# Nanobody substitutions against a Brevibacillus YopX family protein

The target is a YopX family protein from Brevibacillus.

Target sequence: MREIKFRAWDKEDKYMLDWEMIKIDVEYSLNQLLEMNRFDIMQFTGLYDMYANEVYESDVVKGHYWNAKGRNRIIGVVQYRGNQIVIAGVKQYQGIFVPLDPLCKVIGNIHENPDLLGV

Starting nanobody (VHH), numbered sequentially along the chain: QVQLVESGGGSVQAGGSLRLSCAASGSTFSNLIIGWYRQAPGKQRELVAAIVPSDRTMYADFVKGRFTISRDNAKNTVYLQMNSLKPEDTAVYYCKATRVGIPSYDEDANYWGQGTQVTVSS

Here is the predicted structure of the unmutated complex.
Amino acid sequence: MREIKFRAWDKEDKYMLDWEMIKIDVEYSLNQLLEMNRFDIMQFTGLYDMYANEVYESDVVKGHYWNAKGRNRIIGVVQYRGNQIVIAGVKQYQGIFVPLDPLCKVIGNIHENPDLLGV
Amino acid sequence: QVQLVESGGGSVQAGGSLRLSCAASGSTFSNLIIGWYRQAPGKQRELVAAIVPSDRTMYADFVKGRFTISRDNAKNTVYLQMNSLKPEDTAVYYCKATRVGIPSYDEDANYWGQGTQVTVSS
């Protein structure tokens, strides 16, 4: 994976800056965005979901894993764990960590869709 | 649903000015990120300028100092004032609206206008 790009969540104004906007933002460089507490920066994983959508860090996905019971669903947050990209299960899937699979579906992210995380 | 209608394109000689308009309807205008993109024949579409709901503006280096993006919330319209036009600015200009709070891959997140032609002659 050679493509390095980000998106930024503006915690004050509550919107997502995509990579194209970050690249041209003259007020805040990428380094400034990374250092400011105002922004949460998320890296493109280099992976795509089943509909060819780009999968970013902190996306919420529907994915799959296999165990002795066969194929299982998981809903979770995309995270880096070491050098792996995993789905960290939420709600009833809490505590499950599985590799991100190409048959997953992005359904939101932790910033724009916090309800997907449950409480 | 968001509908976008661009206007204000046309032909102008180098050094001239044009003002593009992007009128938005069908969603709360204050919740839109509006960007102007351009595409010349045989080239990739590229972001020219953007304005976010807080009215913070962003400009590509190739237009900085020449173009100004602005918003009129009463008219649900975003403008691109293009000054000191160059032949290299010749392209179809599109506005794009992104609804805040809807993930970018959602079919209801992003809307494109039909485009307006800008032609700058030497």
């Amino acid at each position: 994976m050679r493509e390095i790009k980000f998106r930024a969540w503006d915690k004050e104004d509550k919107y997502m800056l995509d990579w194209e906007m970050i690249k041209i933002d003259v007020e805040y460089s990428l380094n400034q965005l990374l250092e400011m507490n105002r922004f949460d920066i998320m890296q493109f994983t280099g992976l795509y979901d089943m509909y060819a959508n780009e999968v970013y860090e902190s996306d919420v996905v529907k994915g799959h894993y296999w165990n002795a019971k066969g194929r299982n669903r998981i809903i979770g947050v995309v995270q880096y764990r070491g050098n792996q990209i995993v789905i960290a299960g939420v709600k009833q899937y809490q505590g499950i960590f599985v590799p991100l699979d190409p048959l997953c579906k992005v359904i939101g992210n932790i910033h724009e869709n916090p309800d997907l995380l449950g409480v | 649903q968001v509908q976008l209608v661009e206007s204000g394109g046309g032909s102008v000689q180098a050094g001239g000015s044009l003002r593009l308009s992007c009128a938005a309807s069908g969603s709360t205008f204050s919740n839109l990120i509006i960007g102007w993109y351009r595409q010349a024949p045989g080239k990739q579409r590229e972001l020219v300028a953007a304005i976010v709901p807080s009215d913070r503006t962003m400009y590509a280096d190739f237009v900085k100092g020449r173009f100004t993006i602005s918003r009129d919330n009463a008219k649900n319209t975003v403008y691109l004032q293009m000054n000191s036009l160059k032949p290299e600015d010749t392209a179809v200009y599109y506005c794009k609206a992104t609804r805040v709070g809807i993930p970018s891959y959602d079919e209801d997140a992003n809307y494109w206008g039909q485009g307006t032609q800008v032609t700058v002659s030497s």

All structures and binding outcomes here are computational predictions, and none has been measured.

## Step 1: M58F

The binder's Met58, in CDR2, lies against Leu17, Met21, Ile24 and Asp25 of the target. Replacing it with phenylalanine is expected to enhance affinity over the starting design, and this variant becomes the current lead.

Phe58 touches the same residues, and its broad, rigid ring probably fills this mostly hydrophobic patch better. Nearby, the binder's Tyr59 gains a backbone hydrogen bond with target Ile24, and Ser54 replaces Arg56 as the hydrogen-bond partner of target Tyr15.

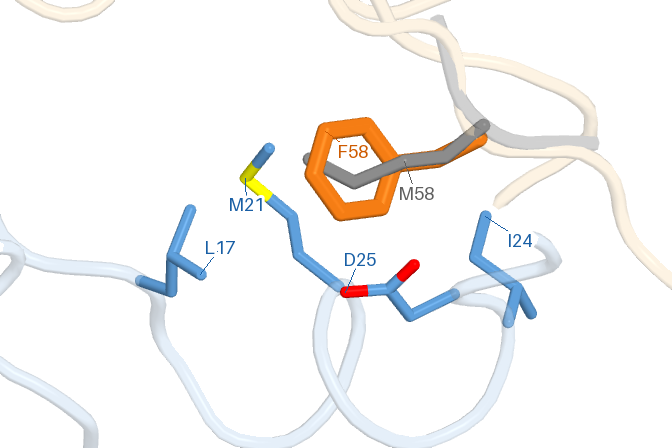
M58F beside target Leu17, Met21, Ile24 and Asp25, with the old side chain in gray, the new one in orange and target residues in blue. Throughout, dashed lines are the polar contacts of just the one model drawn; the discussion ignores those that don't recur across predictions.

## Step 2: S54D+F58L+P103K

In the current lead, Ser54 hydrogen-bonds to target Asp13 and Tyr15, Phe58 covers the hydrophobic patch, and Pro103 in CDR3 rests against target Glu112. With all three substitutions, predicted affinity is much lower, and the lead stays.

Asp54 forms a salt bridge with target Arg38, but it loses the serine's hydrogen bonds and brings negative charge close to target Asp10 and Asp13. Leu58 no longer reaches target Leu17. Charge repulsion and poorer packing may together outweigh the gains, which include a salt bridge from Lys103 to target Glu112.

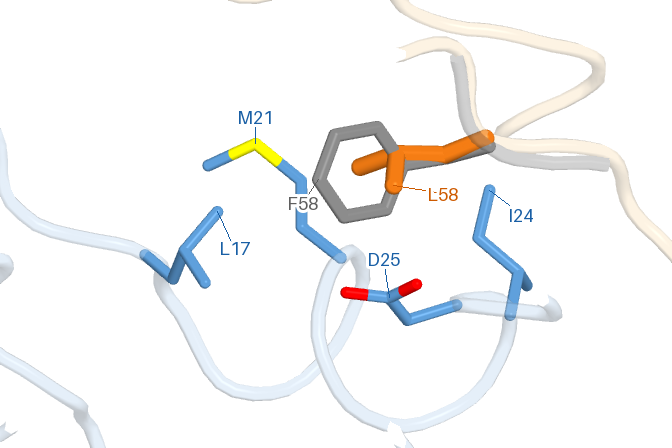
F58L with target Leu17, Met21, Ile24 and Asp25.

## Step 3: R56F+G101A

The binder's Arg56, in CDR2, forms salt bridges with target Asp25 and Glu27 and leans on Tyr28. Gly101, in CDR3, only grazes target Glu112. The pair of substitutions is expected to hurt badly and is dropped.

The modelled complex is too uncertain to show new contacts. Phenylalanine cannot pair with the acidic residues, which is a plausible cause, though alanine may also restrict the CDR3 backbone.

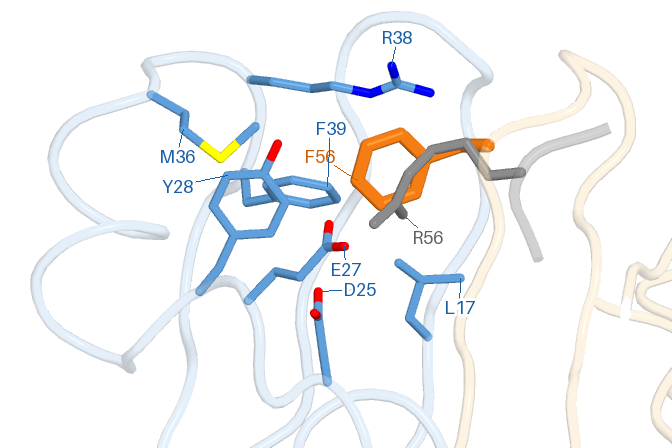
R56F among target residues including Asp25, Glu27, Tyr28 and Arg38.

## Step 4: G101L+Y105F

Both positions are in the binder's CDR3. Gly101 sits at the edge of target Glu112, while Tyr105 lies across target Asn53, Val106, Ile107 and Gly108 and hydrogen-bonds to the Gly108 backbone. Predicted affinity decreases sharply, so the lead is unchanged.

Leu101 adds bulk without gaining a real contact. Phe105 lacks the hydrogen bond and now touches target Lys105 and Ile107, and the binder's Pro103 leaves target Glu112. The loop seems to have shifted, but this step cannot show which substitution is responsible.

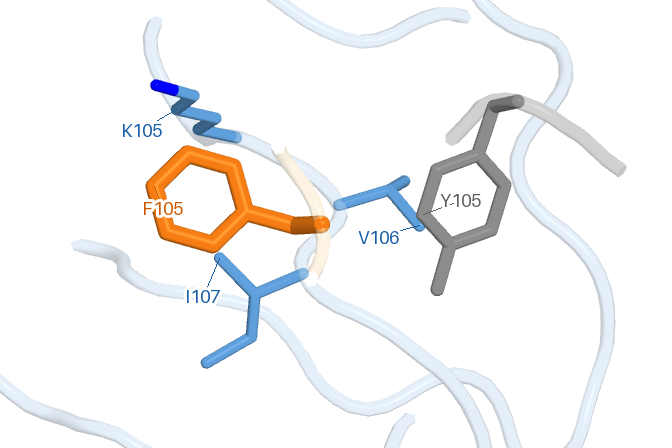
Y105F near target Lys105, Val106 and Ile107, with the old binder laid onto the new pose.

## Step 5: I33M+F58H

Ile33, in the binder's CDR1, touches target Tyr15 and Met21, and Phe58 meets Met21 as part of its own patch. The double variant is far inferior by the score and is set aside.

No reliable binding geometry emerges. Histidine is smaller and more polar than phenylalanine, and methionine is more flexible than isoleucine, so either could loosen the packing around target Met21.

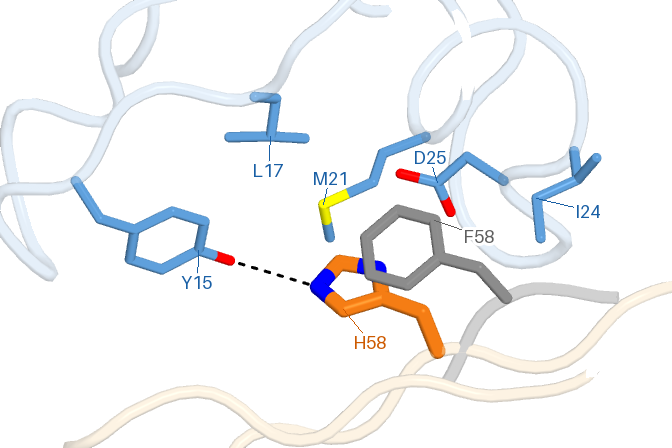
F58H with target Tyr15, Leu17, Met21, Ile24 and Asp25.

## Step 6: S54Y+R56N+F58I

These substitutions run along the binder's CDR2. Ser54 hydrogen-bonds to target Asp13 and Tyr15, Arg56 pairs with Asp25 and Glu27, and Phe58 covers Leu17, Met21 and Ile24. Together they are expected to reduce affinity greatly, and none is kept.

The binder cannot be placed with confidence. Tyrosine may crowd the serine's site, asparagine removes the positive charge, and isoleucine offers less surface than the ring. Their separate costs are unknown.

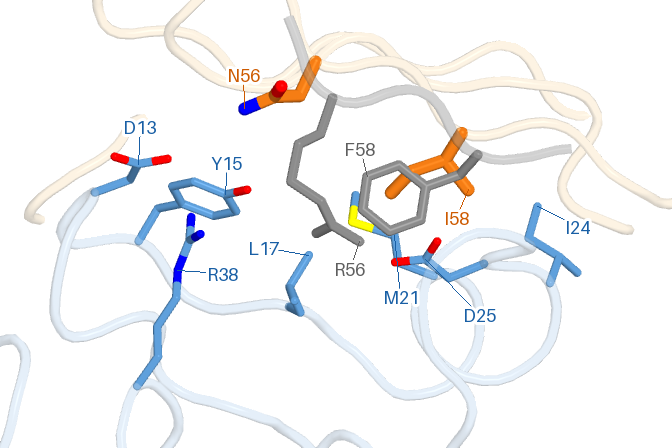
F58I and R56N near target residues including Leu17, Met21, Ile24 and Asp25.

## Step 7: R56N+P103L

The binder's Arg56 bridges to target Asp25 and Glu27, and Pro103 contacts target Glu112. Against the current lead, predicted affinity is far lower, and the variant goes no further.

Again the docking is uncertain. Every variant so far that neutralizes position 56 fares this way, suggesting that the acidic pair needs a positive partner. Each carries other substitutions, however, and here the loss of proline could also loosen CDR3.

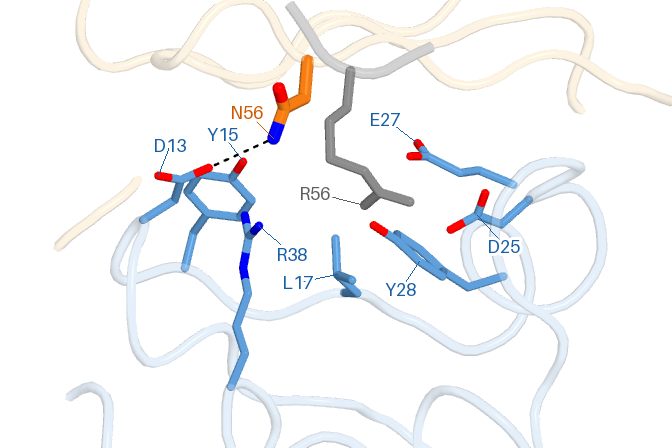
R56N among target residues including Asp25, Glu27 and Tyr28.

## Step 8: T28S

Thr28, in the binder's CDR1, has no lasting contact with the target. Serine leaves predicted affinity essentially unchanged, and the lead keeps threonine.

Ser28 makes no stable contact either. Removing a methyl group away from the interface probably gives the target nothing to respond to.

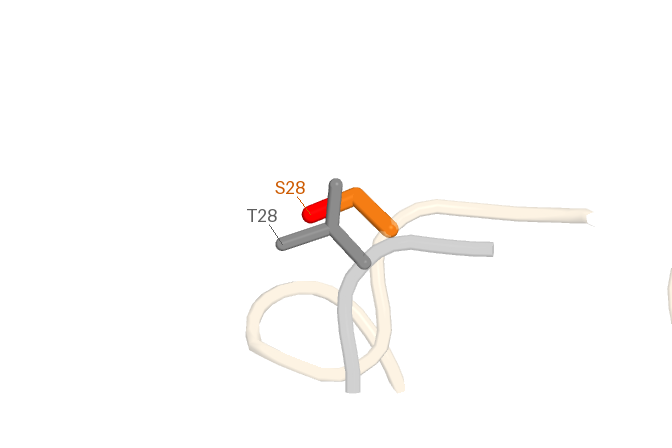
T28S, with no target residue close enough to be drawn.

## Step 9: V52N+Y59H+P103H

In the binder's CDR2, Val52 sits against target Tyr15, while Tyr59 touches target Val26 and makes a backbone hydrogen bond with Ile24. Pro103 meets target Glu112. The combination is expected to hurt considerably and is discarded.

The model gives no dependable arrangement of the two proteins, so contacts cannot explain the result. All three replacements are more polar than the originals and might weaken packing at several sites at once.

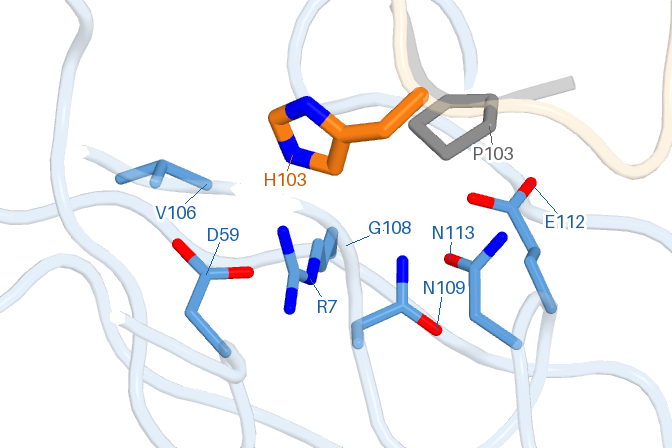
P103H near target residues including Gly108, Asn109, Glu112 and Asn113.

## Step 10: V100W

The binder's Val100, in CDR3, rests on target Tyr15. With tryptophan in its place, predicted affinity decreases steeply, so valine stays.

Trp100 itself touches more of the target, reaching Trp9, Lys14 and Tyr15 and hydrogen-bonding to the Lys14 backbone. Elsewhere, the binder loses hydrogen bonds from Ser54 to target Tyr15 and from Tyr59 to target Ile24, and Pro103 moves from target Glu112 to Gly108. The large ring probably displaces the binder, so local gains come at the expense of the wider fit.

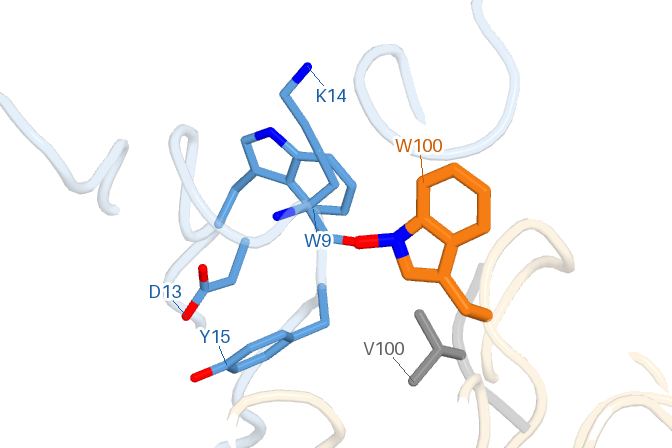
V100W beside target Trp9, Asp13, Lys14 and Tyr15.

## Step 11: V52T+R99L+D108N

Val52 of the binder contacts target Tyr15, while Arg99 and Asp108 in CDR3 have no persistent target partner. This variant is superior by the score, and all three substitutions pass into the current lead.

Thr52 has nearly the shape of valine, keeps the contact with target Tyr15 and adds a hydrogen bond to it. Leu99 and Asn108 remain out of steady contact. The new bond is the most visible explanation, but removing two charges could also affect CDR3, so the credit belongs to the set.

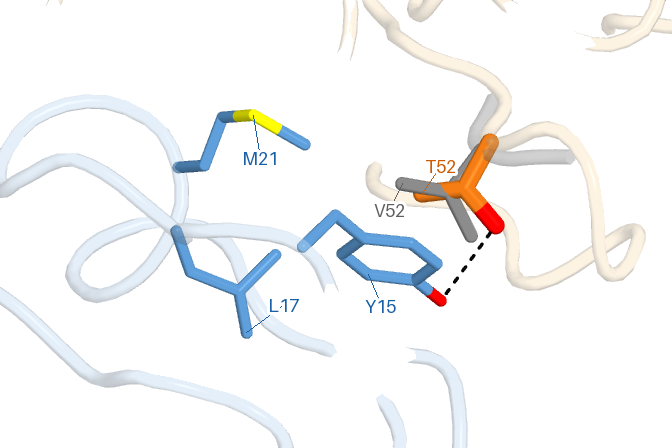
V52T with target Tyr15, Leu17 and Met21.

## Step 12: T98Y+I102V+S104P

Within the binder's CDR3, Thr98 and Ser104 make no consistent target contact, and Ile102 only brushes target Glu112. Predicted affinity is lower with these substitutions, and the lead is retained.

Tyr98 gains a hydrogen bond to target Glu112, while Val102 and Pro104 make only marginal contact. The binder's Pro103 loses Glu112, and Tyr105 loses target Ile107 and trades its hydrogen bond to the Gly108 backbone for one to the Glu54 backbone. A reshaped loop, perhaps stiffened by consecutive prolines, may fit this surface less well.

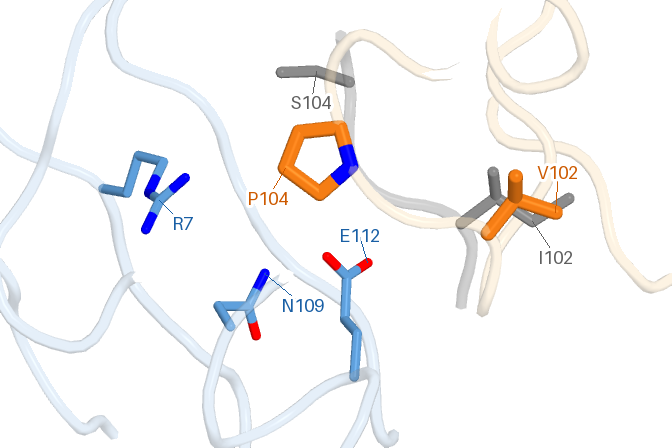
S104P and I102V near target Arg7, Asn109 and Glu112.

## Step 13: Y59L+Y105F

The binder's Tyr59 touches target Val26 and bonds through its backbone to Ile24. Tyr105 contacts target Asn53, Val106 and Ile107 and hydrogen-bonds to the Gly108 backbone. The two substitutions are expected to help, and both join the current lead.

Leu59 gives up the Val26 contact but keeps the backbone bond, and the binder's Thr57 gains a backbone bond with target Val26. The smaller side chain may let CDR2 settle closer. Phe105 lies on target Val106, Ile107 and Gly108, a largely nonpolar surface that suits a plain ring. Neither substitution is isolated, but the tyrosine hydroxyl appears dispensable, which casts more suspicion on G101L in step 4.

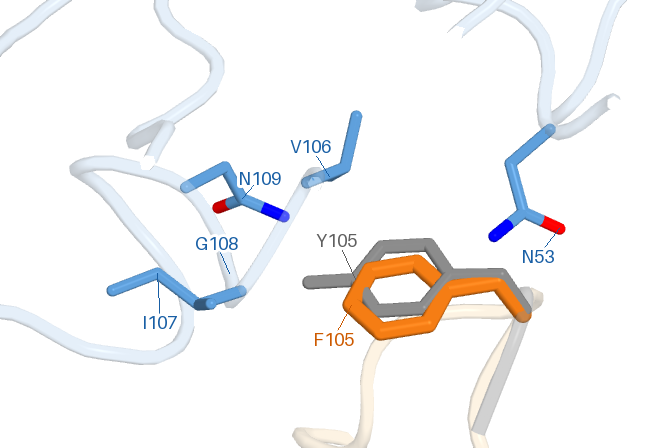
Y105F with target Asn53, Val106, Ile107, Gly108 and Asn109.

## Step 14: G101T

Gly101 of the binder makes only glancing contact with target Glu112. Threonine here is expected to reduce affinity, and glycine is kept.

Thr101 finds no steady partner. The binder's Ser104 gains hydrogen bonds to target Glu112, but Phe105 slides from target Val106 toward Asn113, Pro53 loses target Tyr15, and Ser54 fits less snugly against target Asp13. Glycine may allow a loop shape that side chains disfavor, which would also fit the alanine and leucine variants.

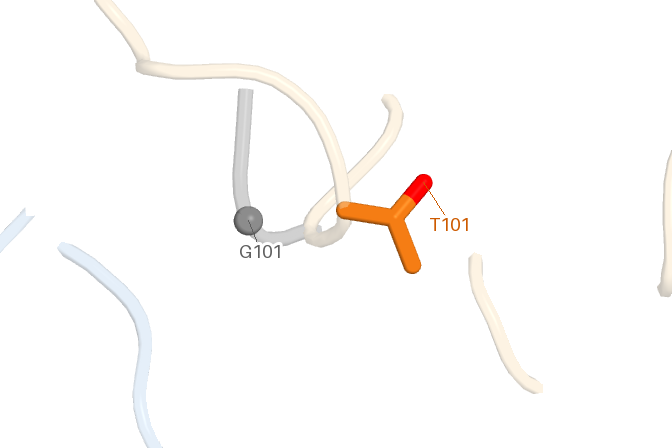
G101T, with the old binder laid onto the new pose and no target residue close enough to be drawn.

## Step 15: R56K

The binder's Arg56 pairs with target Asp25 and Glu27 and rests on Tyr28, with the like charge of target Arg38 nearby. Lysine is inferior by the score, so arginine remains.

Lys56 preserves the salt bridges and avoids the close approach to Arg38, but loses Tyr28. The binder's Thr57 also loses its backbone bond with target Val26. Charge alone seems insufficient: arginine's flat guanidinium group probably adds packing that helps hold CDR2 in place.

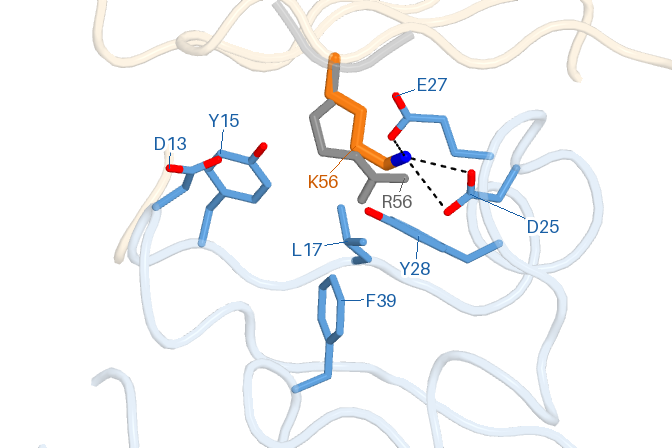
R56K among target residues including Asp25, Glu27 and Tyr28.

## The final design

The best design is the lead from step 13, carrying V52T+M58F+Y59L+R99L+Y105F+D108N. Its predicted affinity is much higher than that of the starting design, and its interface is modelled with confidence.

Final sequence: QVQLVESGGGSVQAGGSLRLSCAASGSTFSNLIIGWYRQAPGKQRELVAAITPSDRTFLADFVKGRFTISRDNAKNTVYLQMNSLKPEDTAVYYCKATLVGIPSFDENANYWGQGTQVTVSS

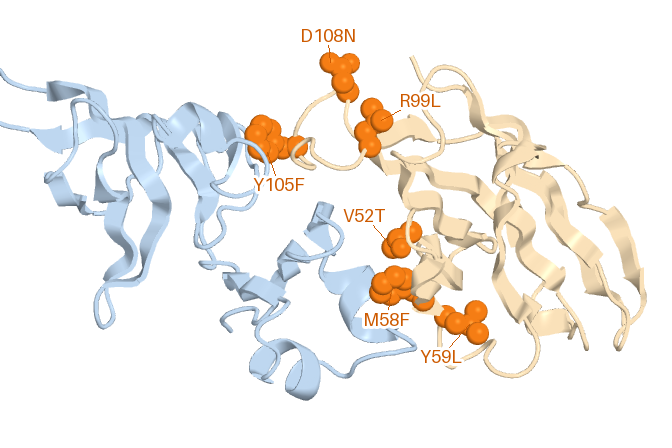
The final complex, with the target in pale blue, the binder in pale orange and side chains that differ from the start as orange spheres.

## What this target wants from a binder

The predictions favor an interface built around CDR2. Binder position 58 does best with phenylalanine over target Leu17, Met21 and Ile24, flanked by the nonpolar Ile33 and framework Leu47. Position 56 favors arginine, which both pairs with target Asp25 and Glu27 and contacts Tyr28. The backbone at binder positions 57 and 59 should stay within hydrogen-bonding reach of target Val26 and Ile24, as it does with leucine at 59.

Around target Tyr15, the predictions favor compact binder residues: Pro53 and Val100 for packing, and Thr52 and Ser54 for hydrogen bonds. In CDR3, they favor glycine at 101, proline at 103 beside target Glu112 and Asn113, and an aromatic ring at 105 over target Val106 to Gly108.

Single substitutions argue against tryptophan at binder position 100, threonine at 101 and lysine at 56. Combined substitutions give weaker warnings against a neutral residue at 56, an acidic or bulky one at 54, a smaller or polar one at 58, and proline at 104. A new contact is not expected to help when it costs the binder its existing fit elsewhere.